# Reshaping a nanobody against a PqqD family protein

The target is a PqqD family protein from Bacteroidota, or possibly one domain of it. The binder is a nanobody, a single antibody domain.

Target sequence: MEPSLIKDIALSDSGFIFNPVTGESFTVNPIGVGILNQLRLGKARQEILDQLVVEFQVDLEQAERDLMDFLNLLKHFRLVSSNE

Starting nanobody: QVQLVESGGGLVQAGDSLRLSCAASGLTFSTYIVGWFRQAPGREREFVASIDWDGESAYGTDSVKGRFAISRDNAKNTMYLQMNSLKPEDTAVYYCAAAESFGLLYRFAYWGQGTQVTVSS

Computed backbone of the complex, before any changes:
């Protein structure tokens, strides 16, 4: 099952994030905004990865590592849920 | 010890301008993303604007686009919010904040005490 944004998370188009459960506020860089928008649309990890490679013209292996690291960070700060 | 101190708030009329300042001690602004937030009574805290460490990228929420401008003066360790064409709906406590980096994600970890801005019609 794929990660998804937790329902109560406020996400703005400018990359601002508020987690009302933890009370924490964040911002993300433009690459992060793209990833979060795709999570909001319910896209799977592989779909997000494919889009990153096309849009940013990056090495596939590096993009996969960076995406995994970012998703783990989002989970750490309780911004996404994982299927378990 | 980190301190962020806002100043420049006050009572103004609709259409007026104000410039808010945020002075930092205990951290060097040039290594942080910094931003402004606001909170009106009975409302959730709202992001207003942020600017990266060298001033190359600045972002602002749609409700203030074209009216508010964020800037920084790293030599003075100070950030500014220029607020033009103020409206009563801009009335709020304005907070300065600085964000720590975690890769692509930045967490706002340091906050000022806030400065009141009141815009009367």
């Amino acid at each position: 099952m794929e990660p998804s944004l937790i329902k109560d998370i406020a996400l703005s188009d400018s990359g601002f994030i508020f987690n009302p459960v933890t009370g924490e506020s964040f911002t993300v860089n433009p690459i992060g905004v793209g990833i979060l928008n795709q999570l909001r649309l319910g896209k799977a990890r592989q779909e997000i990865l494919d889009q990153l490679v096309v849009e940013f013209q990056v090495d596939l292996e590096q993009a996969e590592r960076d995406l995994m690291d970012f998703l783990n960070l989002l989970k750490h700060f309780r911004l996404v849920s994982s299927n378990e | 010890q980190v301190q962020l101190v806002e100043s420049g708030g006050g009572l103004v009329q609709a259409g007026d301008s104000l410039r808010l300042s945020c002075a930092a001690s205990g951290l060097t602004f040039s290594t942080y993303i910094v931003g402004w937030f606001r909170q009106a009574p009975g409302r959730e805290r709202e992001f207003v604007a942020s600017i990266d460490w060298d001033g190359e990228s600045a972002y602002g929420t749609d409700s203030v686009k074209g009216r508010f401008a964020i800037s920084r003066d790293n030599a003075k360790n100070t950030m500014y919010l220029q607020m033009n064409s103020l409206k009563p709906e801009d009335t709020a406590v304005y907070y300065c904040a600085a964000a720590e980096s975690f890769g692509l994600l930045y967490r706002f970890a340091y906050w000022g005490q806030g400065t009141q801005v009141t815009v009367s019609s």

The site on the target combines strands and helices. One strand runs from Glu24 to Val28, with Phe16 on another, and leads through Asn29 into a helix carrying Ile31 and Ile35. Helical Phe70, Leu73 and Phe77 add a hydrophobic surface.

The nanobody, numbered sequentially and not by an antibody scheme, binds mainly through its CDR3 loop. Its Leu104, Tyr106 and Phe108 form backbone hydrogen bonds with target Asn29, Thr27 and Ser25, like an added strand of a sheet. Its framework residues Phe37 and Phe47 rest against target Phe16.

All structures here are computer models, and every gain or loss in binding is a prediction drawn from them. Each trial applies its swaps to the current lead, initially the starting nanobody.

## Trial 1: Leu105Asn and Tyr106Phe

With Leu105Asn and Tyr106Phe, the nanobody is predicted to bind far worse. Leu105 normally nestles among target Phe26, Val28 and Phe77, while Tyr106 lies against target Thr27. The variant has no reliable bound structure, so its contacts are unknown. A polar amide in that greasy pocket seems more disruptive than losing a tyrosine hydroxyl, though the swaps are not separated.

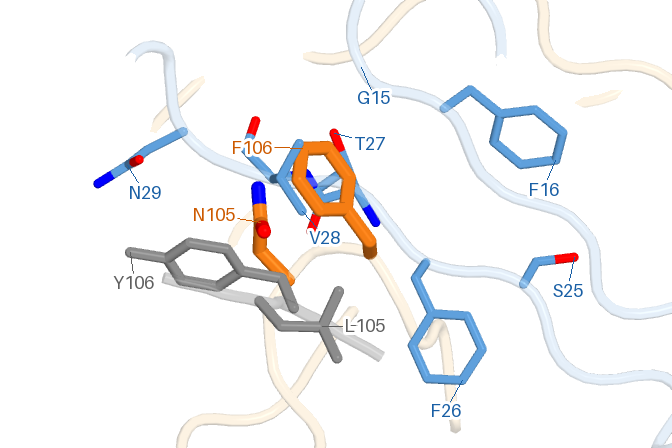
Leu105Asn and Tyr106Phe laid onto the earlier pose near target Phe26, Thr27 and Val28, with old side chains gray, new ones orange and target residues blue. Dashes in these pictures mark polar contacts in a single prediction; the text goes by what most predictions agree on, which may be fewer bonds.

## Trial 2: Leu105Arg and Tyr106Thr

Leu105Arg with Tyr106Thr is also predicted to bind far worse, and no convincing complex emerges. In the original pose, arginine would bring a charge into leucine's hydrophobic pocket, while threonine would offer target Thr27 less surface than a ring does.

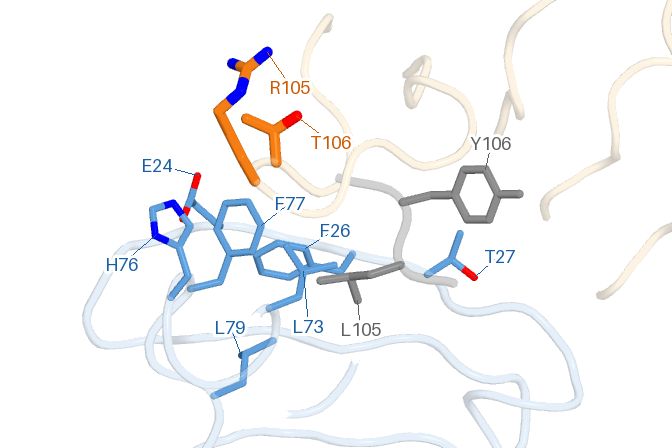
Leu105Arg and Tyr106Thr laid onto the earlier pose near target Phe26, Thr27 and Phe77.

## Trial 3: Ile33Asn and Phe108Ser

Pairing Ile33Asn with Phe108Ser makes predicted binding far worse. Ile33, in CDR1, touches target Thr27, and Phe108 covers target Ser25, Phe26 and Thr27. Smaller, polar replacements probably strip nonpolar cover from this strand, but the variant's placement is too uncertain to confirm it.

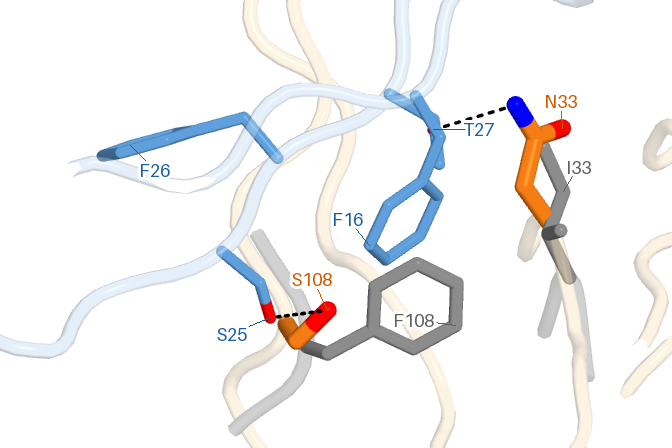
Ile33Asn and Phe108Ser beside target Phe16, Ser25, Phe26 and Thr27.

## Trial 4: Leu105Phe and Phe108Leu

The exchange of Leu105Phe and Phe108Leu is predicted to bind far worse, again without a dependable pose. Both positions stay hydrophobic, so shape apparently matters too. A ring may crowd the pocket around 105, or leucine may be a poor substitute for the flat ring at 108.

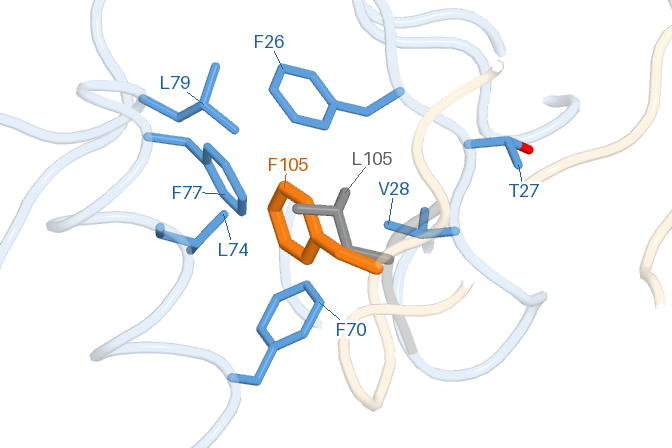
Leu105Phe among target Phe26, Val28, Phe70 and Phe77.

## Trial 5: Leu104Gly and Arg107Thr

Leu104Gly and Arg107Thr give a design predicted to bind far worse. Leu104 leans on target Asn29 and Phe70. Arg107 forms a salt bridge with target Glu24 and lies along target Phe26 and Phe77. Glycine has no side chain to pack, and threonine is short and uncharged, so either could explain why the variant finds no clear position.

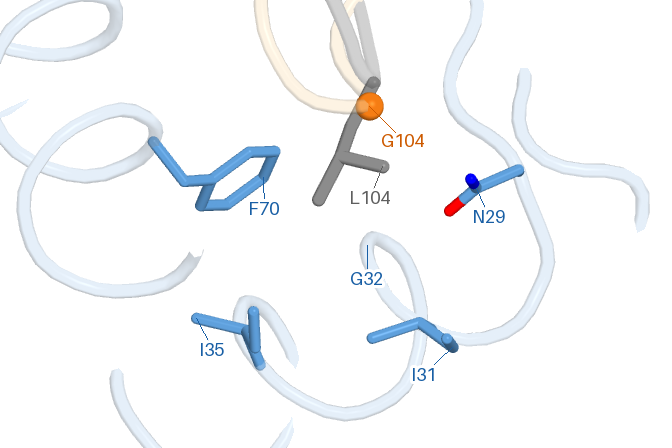
Leu104Gly near target Asn29, Ile31 and Phe70.

## Trial 6: Leu105Gln and Tyr106Lys

Predicted binding is far worse with Leu105Gln and Tyr106Lys, and the docking is unresolved. Glutamine is longer than asparagine but still brings an amide to a pocket that offers it few hydrogen bond partners. Lysine meanwhile replaces the ring over target Thr27 with a flexible, charged chain.

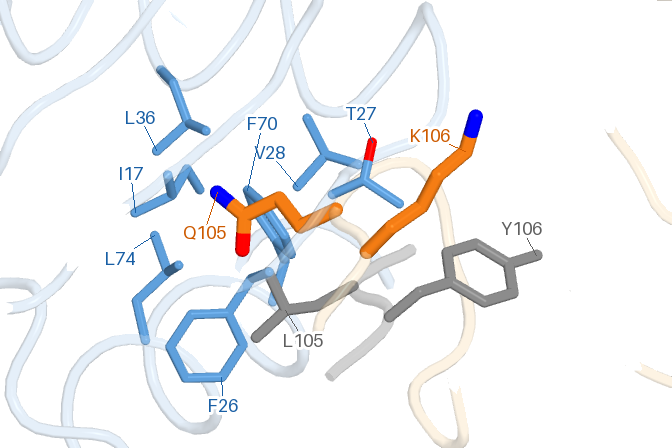
Leu105Gln and Tyr106Lys laid onto the earlier pose near target Phe26, Thr27 and Val28.

## Trial 7: Ile33Leu and Phe102Tyr

The combination of Ile33Leu and Phe102Tyr is predicted to bind better and becomes the current lead. Leu33 still touches target Thr27, and Tyr102 still rests on target Leu73 and Phe77. Both swaps preserve the nonpolar surface these partners suit. Their unchanged contacts explain neither the gain nor which swap supplies it.

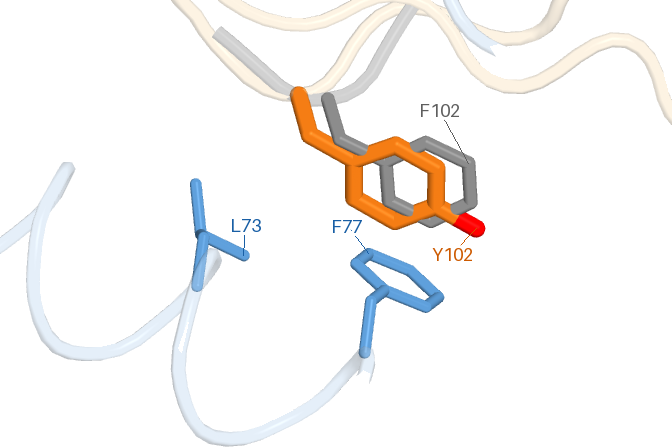
Phe102Tyr against target Leu73 and Phe77.

## Trial 8: Leu105Lys and Tyr106Thr

Adding Leu105Lys and Tyr106Thr yields a variant predicted to bind far worse, with no trustworthy pose. Like arginine, lysine would have to bury a charge among target Phe26, Val28 and Phe77. Both of those variants also carry Thr106, however, so its share of the loss is unknown.

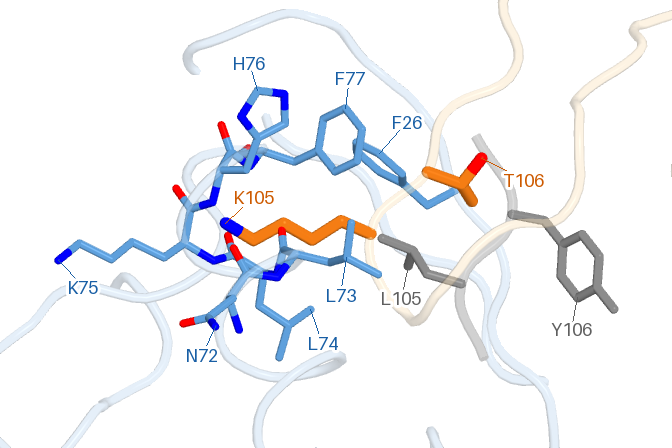
Leu105Lys and Tyr106Thr laid onto the earlier pose near target Phe26, Leu73 and Phe77.

## Trial 9: Leu104Phe and Tyr106Arg

With Leu104Phe and Tyr106Arg, predicted binding is about the same, so the current lead stays. Phe104 keeps leucine's contacts with target Asn29, Ile31 and Phe70, gives up target Gly32, and reaches target Ile35 and Asp66. Arg106 holds the backbone bond to target Thr27 but stops packing against it, and binder Leu105 slips off target Val28. Gains and losses may cancel.

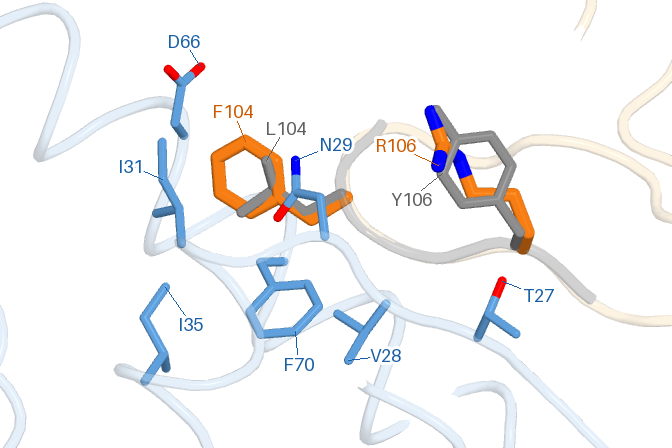
Leu104Phe and Tyr106Arg near target Thr27, Ile31, Ile35, Asp66 and Phe70.

## Trial 10: Leu105Met and Tyr106Glu

Leu105Met and Tyr106Glu leave predicted binding essentially unchanged and are not kept. Methionine, flexible and nonpolar, retains leucine's partners and adds target Leu73. Glu106 keeps its backbone bond, though both it and binder Leu33 lose their packing on target Thr27. Position 106 has now accepted either charge, which points to 105 as the likelier trouble in the earlier pairs.

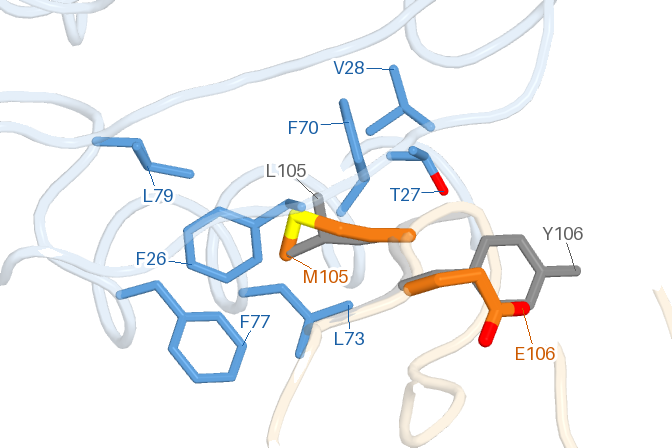
Leu105Met and Tyr106Glu near target Phe26, Thr27, Val28, Leu73 and Phe77.

## Trial 11: Tyr102Thr and Tyr106Trp

The design carrying Tyr102Thr and Tyr106Trp is predicted to bind worse. Thr102 still meets target Leu73 and Phe77, and Trp106 keeps both kinds of contact with target Thr27. Between them, though, binder Leu104 loses its hydrogen bond to target Asn29 and its packing on target Asn29 and Ile31. A smaller residue at 102 or a bulkier one at 106 may shift the loop.

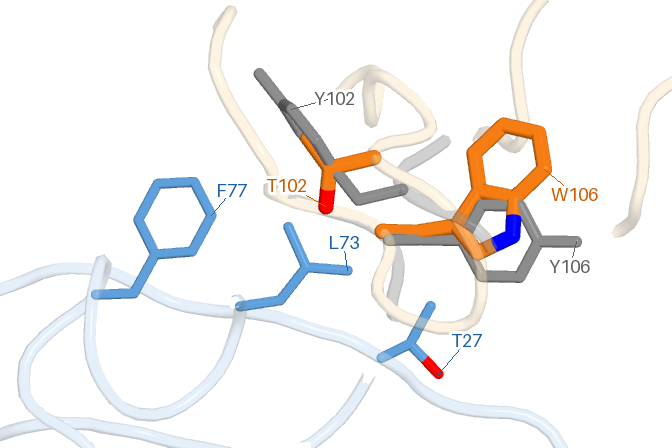
Tyr102Thr and Tyr106Trp with target Thr27, Leu73 and Phe77.

## Trial 12: Leu105Arg and Phe108Leu

Together, Leu105Arg and Phe108Leu are predicted to bind far worse, and no credible complex forms. Each has already appeared in a variant with the same fate. A charge in the hydrophobic pocket and a missing ring over the target strand both remain plausible causes.

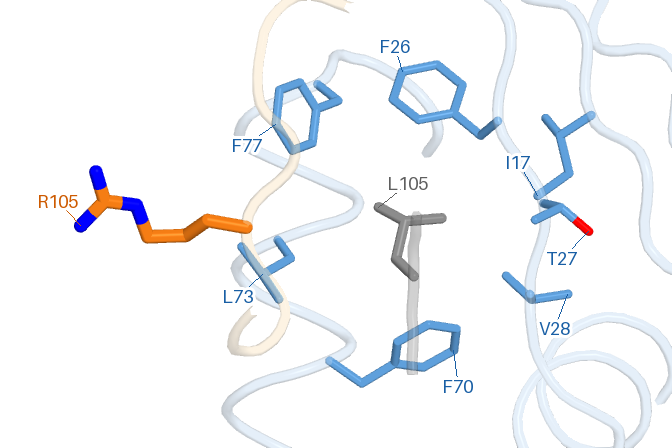
Leu105Arg laid onto the earlier pose near target Phe26, Val28 and Phe77.

## Trial 13: Ser101Gln and Leu104Ile

Ser101Gln plus Leu104Ile is predicted to bind better, and both swaps enter the current lead. Ile104 keeps the backbone bond to target Asn29 and trades a contact with target Gly32 for one with Val28. Branching nearer the backbone may suit that corner. Neither residue at 101 steadily touches the target, but an indirect effect on the loop is possible.

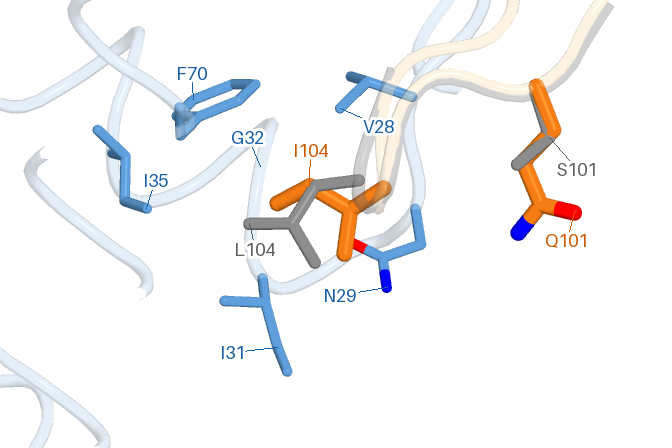
Ser101Gln and Leu104Ile, shown with target Val28, Asn29, Ile31 and Phe70.

## Trial 14: Tyr106Ser and Phe108Val

Predicted binding gets worse with Tyr106Ser and Phe108Val. Both backbone bonds survive, but Ser106 no longer packs on target Thr27, and Val108 touches only target Ser25. Binder Leu33, Phe47 and Ile104 also lose target Thr27, Phe16 and Val28, respectively. New contacts, from binder Leu105 to target Phe70 and Leu73 and from binder Trp111 to target Phe16, apparently cannot make up for the missing rings.

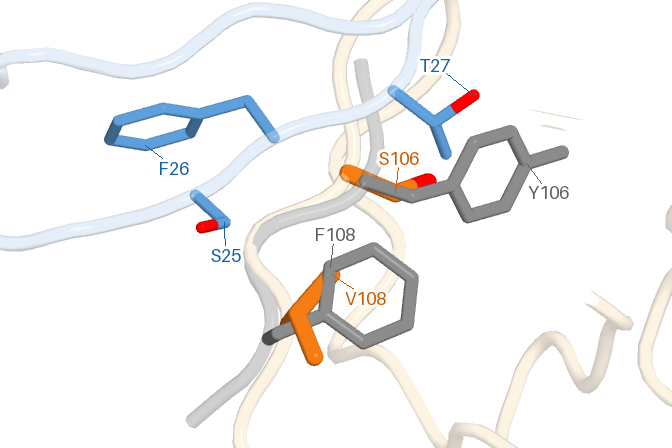
Tyr106Ser and Phe108Val along target Ser25, Phe26 and Thr27.

## Trial 15: Ile104Leu and Tyr106Phe

The pair Ile104Leu and Tyr106Phe is predicted to bind worse. Returning to leucine drops the contact with target Val28, while Phe106 meets target Thr27 just as tyrosine does. This fits a preference for isoleucine over leucine at 104, although the lost hydroxyl could also matter.

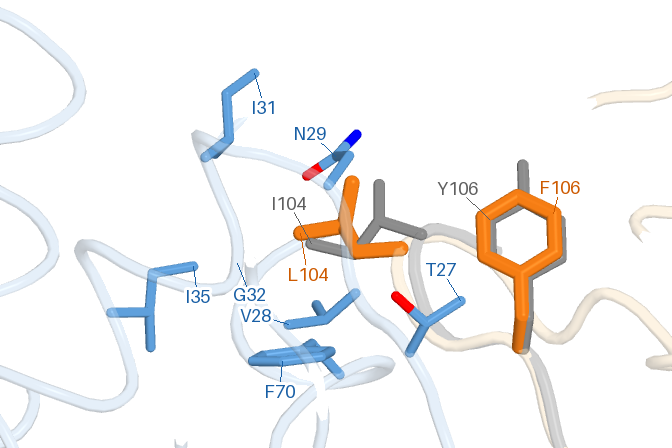
Ile104Leu and Tyr106Phe near target Thr27, Val28, Asn29 and Phe70.

## Trial 16: Trp53Gln and Ile104Phe

With Trp53Gln and Ile104Phe, the nanobody is predicted to bind better and takes over as the current lead. Phe104 gives up target Val28 but reaches target Ile35 and Asp66, as in trial 9, this time with Tyr106 in place. The ring plausibly fills more of the space between the helices. Position 53, in CDR2, has no steady target contact before or after, yet a contribution from it cannot be excluded.

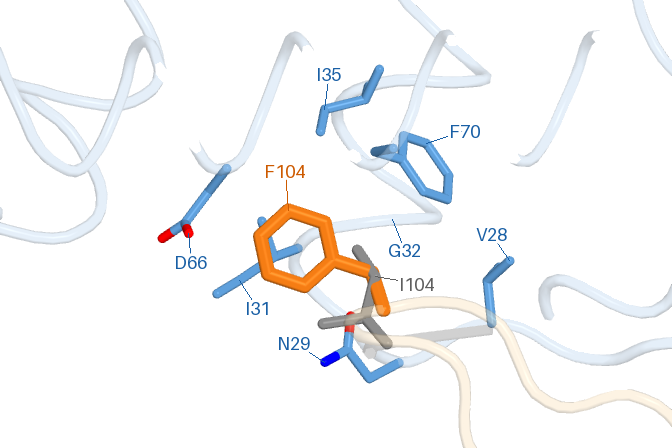
Ile104Phe among target Asn29, Ile31, Ile35, Asp66 and Phe70.

## Trial 17: Tyr102Leu and Phe108Leu

Tyr102Leu with Phe108Leu is predicted to bind far worse, and neither is kept. Leu102 retains target Leu73 and Phe77. Leu108 keeps its backbone bond and its packing on target Ser25 and Phe26, but exchanges target Thr27 for Phe16. Such modest contact changes hardly explain so large a drop, though flat rings may fit these surfaces more closely than leucine.

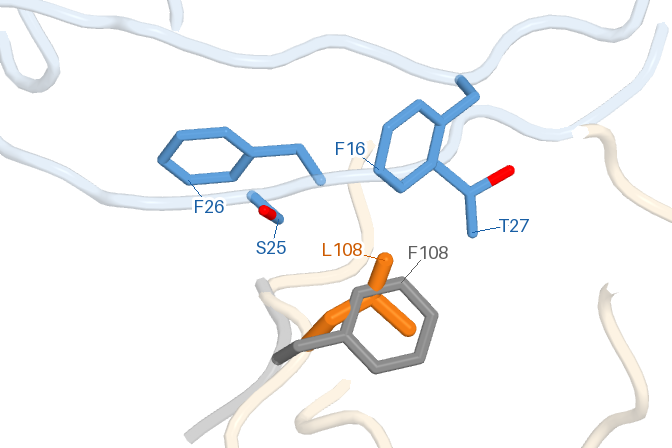
Phe108Leu beside target Phe16, Ser25, Phe26 and Thr27.

## The resulting design

The best design comes from trial 16 and carries Ile33Leu, Trp53Gln, Ser101Gln, Phe102Tyr and Leu104Phe relative to the start. It is predicted to bind far better than the starting nanobody, with moderate confidence in the modelled interface.

Final nanobody: QVQLVESGGGLVQAGDSLRLSCAASGLTFSTYLVGWFRQAPGREREFVASIDQDGESAYGTDSVKGRFAISRDNAKNTMYLQMNSLKPEDTAVYYCAAAEQYGFLYRFAYWGQGTQVTVSS

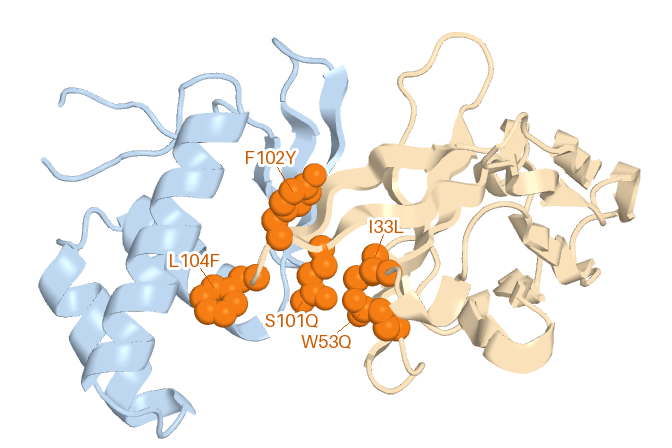
The final complex, with the target pale blue, the nanobody pale orange and side chains that differ from the start as orange spheres.

## What this target wants

The predictions favor a CDR3 whose positions 104, 106 and 108 pair backbone to backbone with target Asn29, Thr27 and Ser25. Since the swaps come in pairs, individual side-chain preferences are inferences.

Position 105 appears to need leucine or methionine for the pocket at target Phe26, Val28 and Phe77. Position 104 suits a large hydrophobic residue, with phenylalanine reaching across target Ile31, Ile35 and Phe70. Rings are favored at 102, against target Leu73 and Phe77, and at 108, over the strand. Position 106 is more forgiving, though no replacement appears in an improved design. The best model also retains binder Arg107 paired with target Glu24, Leu33 on target Thr27, and framework Phe37 and Phe47 on target Phe16.

The predictions argue against polar or charged residues at 105, against shrinking the rings at 102 or 108, and against stripping back 104 and 107 together.